# Fitting a helical minibinder to Legionella ArcB

A protein surface that mixes exposed hydrocarbon with acidic side chains poses a chemical problem: a binder has to cover the greasy parts without stranding charges away from water. The site studied here, on the aerobic respiration control sensor protein ArcB from Legionella, was such a surface, and the binder was a 67-residue minibinder. All structures and outcomes came from computed models of the interface, not from measurement.

Target sequence: MKRYQLLLVDDSKPAQEAFKAILEDFHCDVIVAESGEEALEECNLMHFDLIVMDLSLPRHNGFEVTELIKTTSLLNKKTPVVALSVHSEAQFARQIQKANISGFISKPFTRREATELMNRLEQGF

Starting binder: MYLEQAMVVAAYIEELKGEVAELEAELEPGDEEIEEEIAELKSLIEFAQEFAARLLRRYREQVRRQQ

A model of the two together, with the target as the first chain:
Amino acid sequence: MKRYQLLLVDDSKPAQEAFKAILEDFHCDVIVAESGEEALEECNLMHFDLIVMDLSLPRHNGFEVTELIKTTSLLNKKTPVVALSVHSEAQFARQIQKANISGFISKPFTRREATELMNRLEQGF
Amino acid sequence: MYLEQAMVVAAYIEELKGEVAELEAELEPGDEEIEEEIAELKSLIEFAQEFAARLLRRYREQVRRQQ
């Protein structure tokens, strides 16, 4: 069974630990970037099977980071990006379509969301 | 890899600047939708410029270590 490589982009330590703890039961490795700048650097160093992007990041929002990954990354331009936010998906409909975001998760991130996310990964986004 | 990535980002920056120029040429006083789009593109250009600068800094560091 394949171990998926996931990038979580989130500057909150408690959120990072909760995400990792929930995903312990799944076949994946979680790499964390705490900022948009770190996310771009990680995407330059390795390929990820999925990027989970907190839309509220310091200095630059997750839509800008996603746009740069999808247009400029040599390793990750085709990697699916799933948005993570306390706000509703409807609030961001235009930005989600413009950035070509593949999915949306409302916080809090729970085991139900993790199961759905991993099922979509296995089936292909 | 740093230099190749920086060149890709630089090319994208020039594309974005072209989009801004086109929108600015079509802008009429009070068109808030076009004004917002220009502002969003300019914000993205600034972020892309910061990223390109970081990539070039990493490249120079890499070259120095190899000498």

Each candidate carried mutations in the binder and was compared with the parent, the best design up to that point.

## 1. E40P and R54Q

Both mutations fell in helix 2. E40 had formed salt bridges with target R94 and K98, while R54 had rested against target E37 and paired with E41. Versus the parent, this candidate was predicted to bind more weakly and was dropped. P40 made no steady contact, and Q54 only hydrogen-bonded to target E41. Lost charge pairing, or proline straining the helix, could explain it.

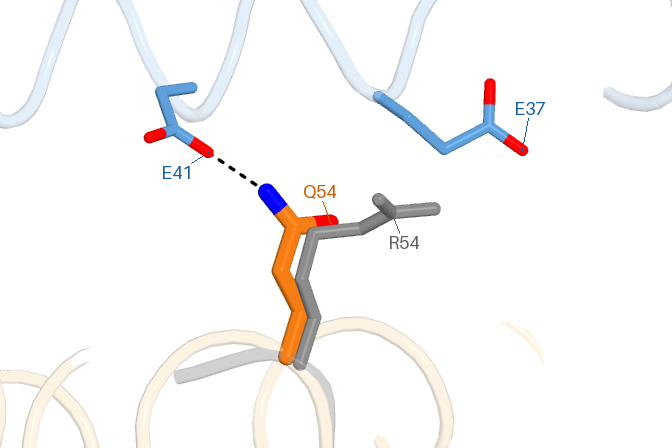
R54Q near target E37 and E41, with the old side chain gray, the new one orange and target residues blue. These views use one predicted model apiece and draw its polar contacts as dashes; the text counts only contacts that most of the models share.

## 2. E40N and E50R

E40 was again replaced, along with E50, which had hydrogen-bonded to target H60 while sitting near the like charge of E37. Predicted binding suffered, and the parent stayed. N40 merely grazed target E64, and R50 scarcely reached target E37 or H60. Removing a repulsion apparently did not repay the lost polar bonds.

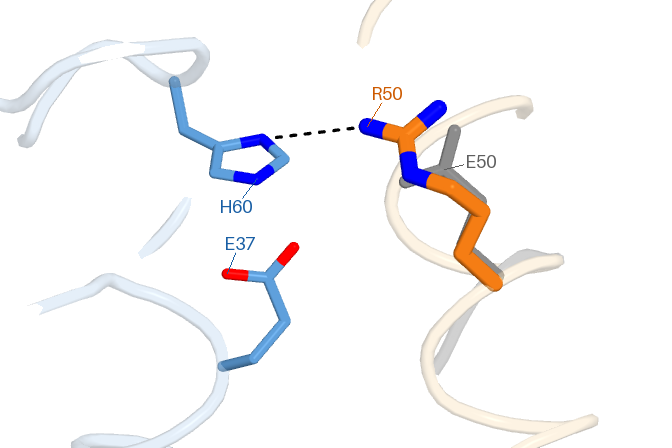
E50R beside target E37 and H60.

## 3. Q5E and S43H

In helix 1, Q5 had touched target N44 and hydrogen-bonded to the T72 backbone. In helix 2, S43 had hydrogen-bonded to target E64. When the mutations were modeled, the complex was stabilized, and this candidate became the parent. E5 hydrogen-bonded to target N44 and the L74 backbone, packing against both residues and T72. H43 kept serine's bond and laid its ring against target H60 and E64. Either closer fit could have supplied the gain.

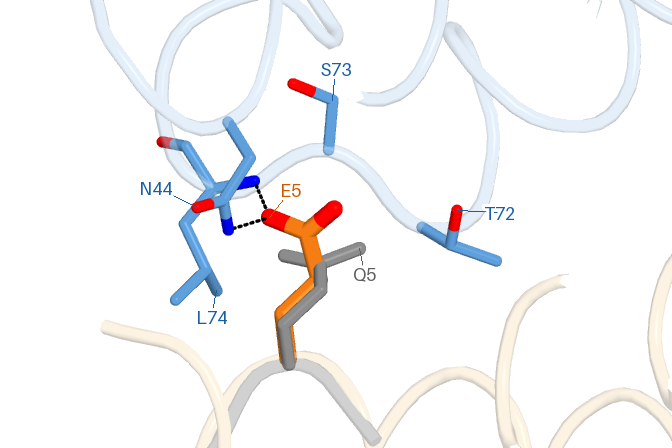
Q5E among target N44, T72, S73 and L74.

## 4. E5D, Y12A and R58Q

E5 had linked target N44 and L74. Y12, also in helix 1, had hydrogen-bonded to target E67 and covered L68, T71 and T72, while R58 in helix 2 had paired with target E41. Per the model, binding moved sharply downward, and the mutations were discarded. No reliable pose emerged. Every replacement was shorter, so lost reach was a plausible cause.

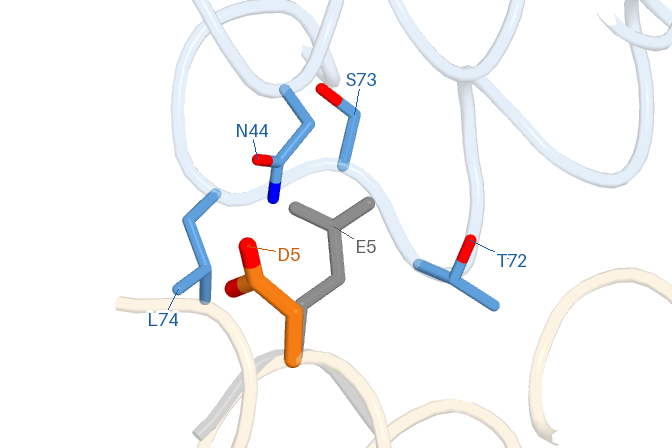
E5D laid onto the parent's pose, with target N44, T72, S73 and L74.

## 5. M1F and V8Q

M1, in the N-terminal loop, had lain against target L74 and L75, and V8 in helix 1 against target T72. For predicted binding, the pair was strongly detrimental and was rejected. F1 and Q8 touched the same partners, but E5 lost its bond to the target L74 backbone. A rigid ring or a polar amide may have fitted poorly here, though the contacts hardly explained so large a drop.

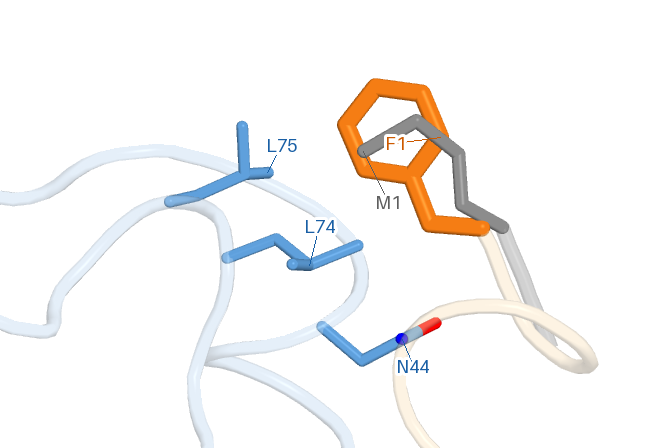
M1F beside target N44, L74 and L75.

## 6. M1Y and E5Q

M1 had covered target L74 and L75, and E5 had hydrogen-bonded to target N44 and the L74 backbone. According to the prediction, this candidate bound far worse than the parent, which was retained. The model could not place it confidently. Because the starting design had docked with Q5, suspicion fell more on the aromatic at position 1, although neither mutation was isolated.

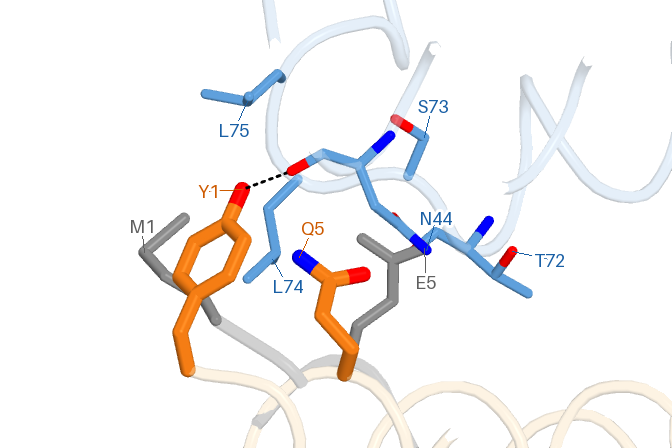
E5Q and M1Y with target N44, T72, S73, L74 and L75.

## 7. V9L and A48H

V9 in helix 1 had touched target T72, and A48 in helix 2 had touched target L68. Versus the parent, the candidate was probably a much weaker binder and was set aside. It had no dependable pose. Both replacements were larger and may have crowded a closely packed seam.

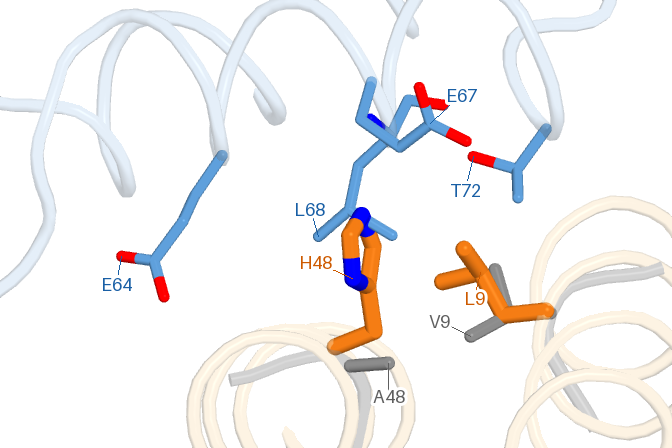
A48H and V9L laid onto the parent's pose, with target E64, E67, L68 and T72.

## 8. M1E, E4N and F47W

M1 had contacted target L74 and L75, and E4 in helix 1 had contacted target L74. F47 in helix 2 had nestled among target G36, L40, H60, E64, V65 and L68. Predicted binding suffered severely, so the parent stood. No trustworthy complex formed. Tryptophan may have overfilled the pocket, or a charge may have been unwelcome beside the leucines.

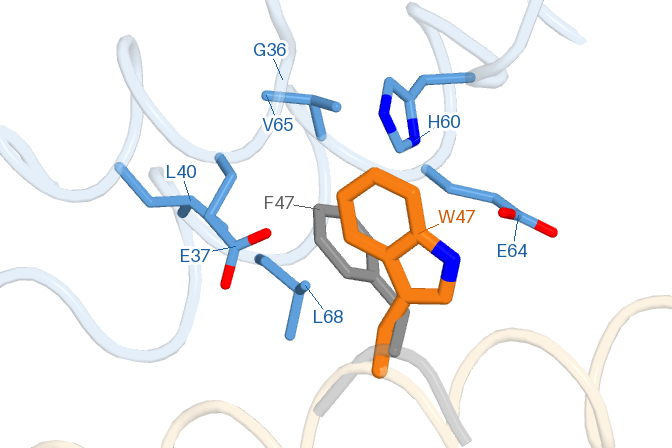
F47W among target G36, E37, L40, H60, E64, V65 and L68.

## 9. Y12R, F51H and Y59H

Y12 had hydrogen-bonded to target E67 and packed along L68, T71 and T72. In helix 2, F51 had touched target L40, and Y59 had no steady partner. In the model, the complex was stabilized, and all the mutations were carried forward. R12 formed a salt bridge with target E67 and still lay across T71 and T72. H51 remained on target L40, H59 stayed free, and R54 lost its bridge to target E41. Arginine plausibly helped by combining reach with a complementary charge, but it was not tested alone.

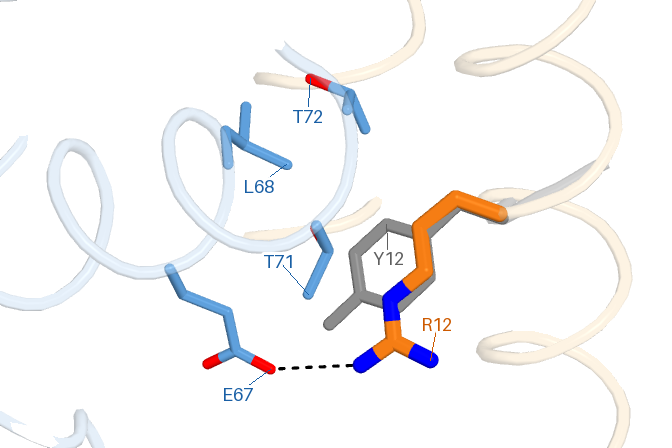
Y12R beside target E67, L68, T71 and T72.

## 10. E32V and E36R

Neither of these helix 2 glutamates had steadily touched the target. Per the model, binding moved neither up nor down to any clear degree, and the parent was kept. V32 and R36 also made no lasting contact, consistent with peripheral positions, although binder E40 regained its bridge to target R94.

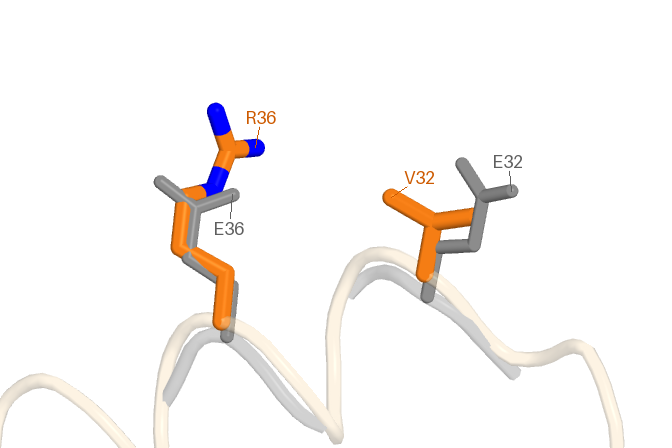
E36R and E32V, with no target residue close enough to draw.

## 11. H43Y, L44M and E50Q

Along helix 2, H43 had engaged target H60 and E64, L44 had packed against target E64, E67 and L68, and E50 had hydrogen-bonded to target H60. The set was predicted to be highly detrimental and was abandoned. Y43 hydrogen-bonded to target H60 and the R59 backbone, but M44 kept only target E64, Q50 barely reached target H60, and R12 lost its salt bridge. The new bonds apparently could not offset looser central packing and lost polar contacts.

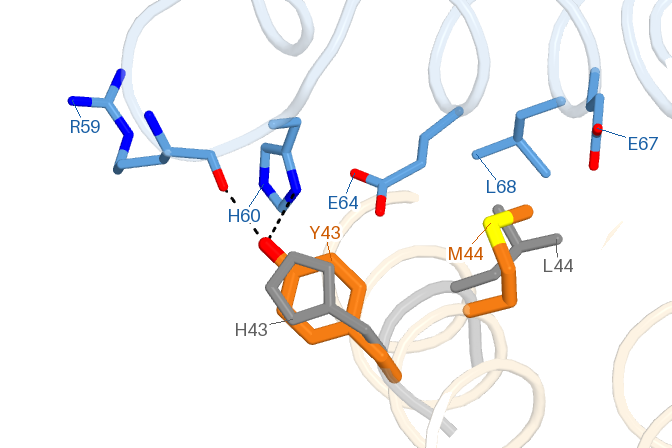
H43Y and L44M with target R59, H60, E64, E67 and L68.

## 12. E4D and R58M

E4 had rested on target L74, and R58 had paired with target E41. According to the prediction, the candidate bound worse than the parent and was not kept. D4 only brushed target L74, and M58 found no steady partner. R54 took up the bridge to target E41 but left E37, which probably fell short of compensating.

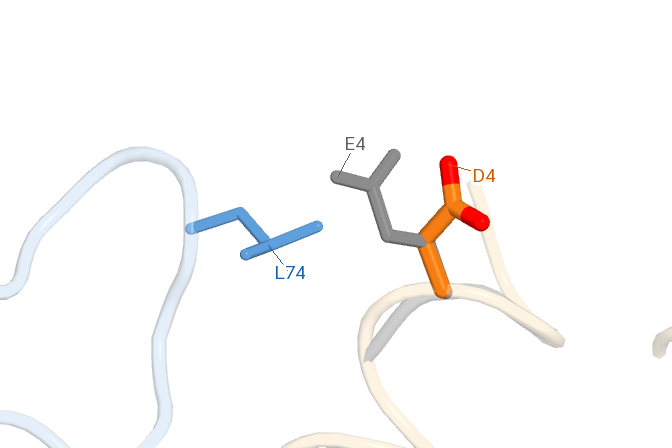
E4D beside target L74.

## 13. F47L, H51Y and A53I

F47 had filled its pocket, H51 had touched target L40, and A53, also in helix 2, had no steady contact. Versus the parent, this was probably a far weaker binder, and it was discarded. L47 kept most pocket contacts but missed target G36. Y51 packed on target L40 and E41 and hydrogen-bonded to the L40 backbone, while I53 stayed clear. An underfilled pocket was one possible cause, and tyrosine's bulk another.

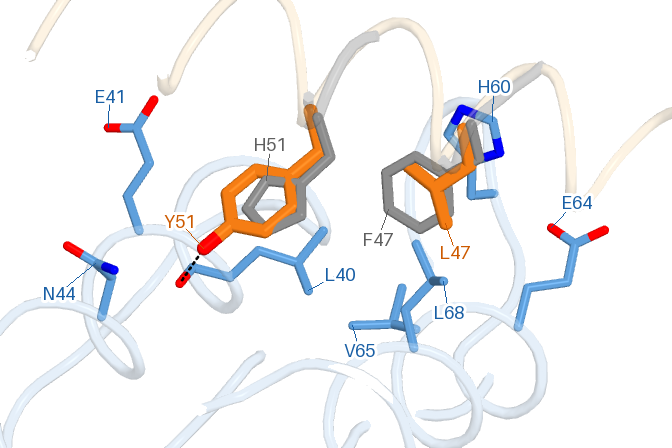
F47L and H51Y with target L40, E41, N44, H60, E64, V65 and L68.

## 14. E36R and A52E

Both helix 2 positions had lacked steady target contacts. Predicted binding improved, and the candidate became the parent. R36 sat near the like charge of target R94, and E52 touched nothing on the target consistently, so contacts did not explain the gain. E36R had appeared in a neutral pair in candidate 10, which hinted at an indirect effect of A52E without establishing one.

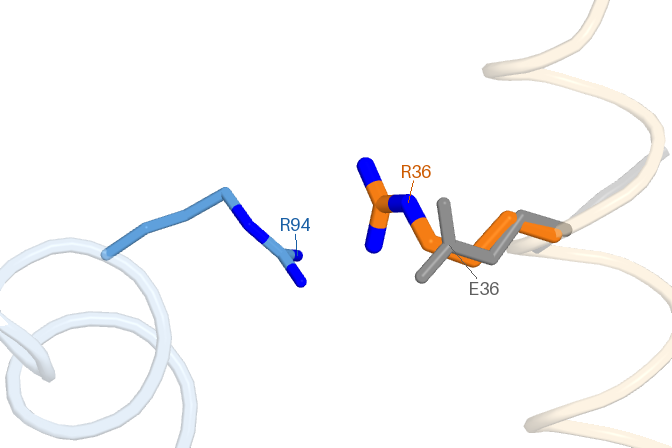
E36R near target R94.

## 15. Y2N and E4Q

In helix 1, Y2 had packed against target N44, while E4 by then only skimmed target L74. When modeled, the complex was essentially unaffected, so the parent remained. N2 barely met target N44, whereas Q4 settled onto target L74. These small changes may have cancelled, or neither may have mattered much.

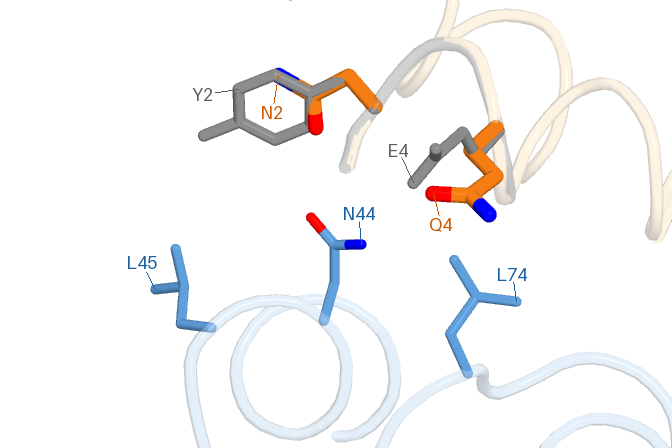
Y2N and E4Q with target N44, L45 and L74.

## 16. Y2N, R12H and H43L

Y2 had touched target N44, and R12 had lain on target T71 and T72, its salt bridge no longer evident. H43 had packed on target H60 and hydrogen-bonded to E64. Per the model, binding moved downward, and the candidate was dropped. N2 again grazed target N44, and H12 kept the threonine contacts, adding a hydrogen bond to target T71. L43 hardly touched target E64, making leucine's inability to hydrogen-bond a likely contributor.

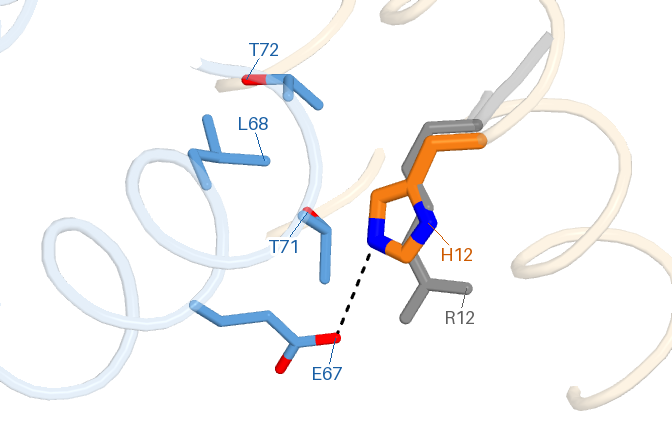
R12H beside target E67, L68, T71 and T72.

## 17. E4H and L55Y

E4 had lightly touched target L74, as L55 in helix 2 had target N44. For predicted binding, the pair was severely detrimental and was not adopted. H4 had no steady contact, while Y55 packed on target E41 and hydrogen-bonded to N44. Meanwhile M1 left target L74 and L75, and Y2 left target N44, suggesting that the binder's N-terminus had been displaced.

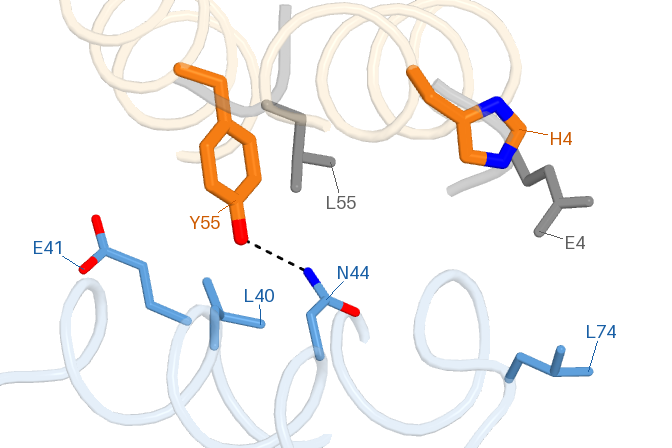
L55Y and E4H with target L40, E41, N44 and L74.

## 18. Y2H, E5D and F47K

Y2 had contacted target N44, E5 had linked target N44 and L74, and F47 had occupied the pocket. According to the prediction, the candidate bound much worse, and the parent was retained. Its placement was uncertain. Burying lysine among nonpolar side chains would be costly, and aspartate may have been too short for E5's bonds.

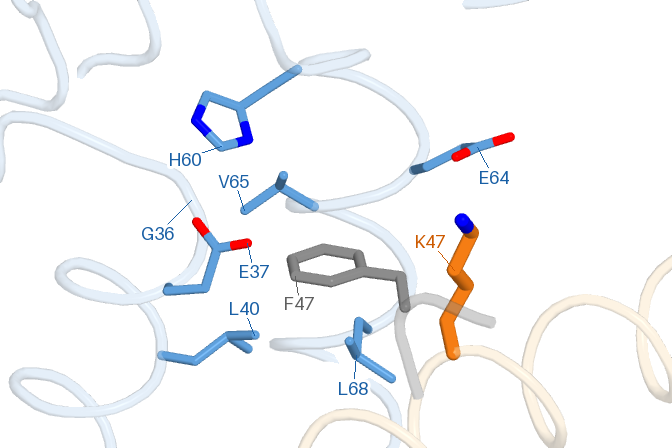
F47K among target G36, E37, L40, H60, E64, V65 and L68.

## 19. F47E and A48I

F47 had sat in the pocket, with A48 next to it against target L68. Versus the parent, the candidate was probably far weaker and was rejected. No credible pose was found. Glutamate would bring negative charge near target E64, and isoleucine might crowd target L68.

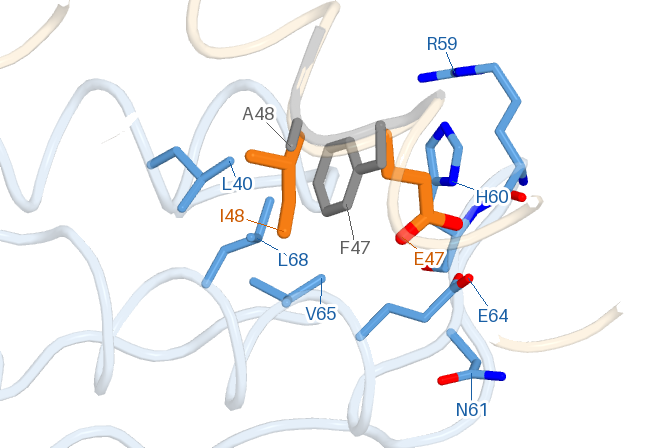
F47E and A48I laid onto the parent's pose, with target L40, R59, H60, N61, E64, V65 and L68.

## The final design

Candidate 14 was the best overall, predicted to bind far better than the start and with a confidently modeled interface. It carried Q5E, Y12R, E36R, S43H, F51H, A52E and Y59H.

Final binder: MYLEEAMVVAARIEELKGEVAELEAELEPGDEEIEREIAELKHLIEFAQEHEARLLRRHREQVRRQQ

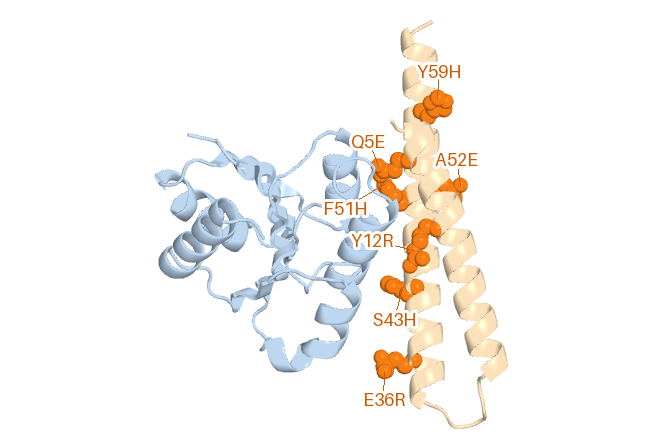
The whole final complex, target pale blue and binder pale orange, with side chains that differ from the start as orange spheres.

## What this target wants

Mutations always came in groups, so these preferences are inferences. At the center, the predictions favored binder F47 in the pocket lined by target L40, V65 and L68, flanked by binder L44 and a small A48. Along helix 1, they favored valines at 8 and 9 against target T72, a long arginine at 12 over target T71 and T72, and a flexible M1 on target L74 and L75.

Around that packing, they favored polar side chains with enough reach: E5 for target N44 and the L74 backbone, H43 for target E64 and H60, E50 for target H60, E40 for target R94, and R54 and R58 for target E37 and E41.

They disfavored candidates with charge or a different size at binder position 47, aromatics at 1, aspartate at 5, or extra bulk at 9, 48 and 55. A new hydrogen bond was not enough when established packing was lost.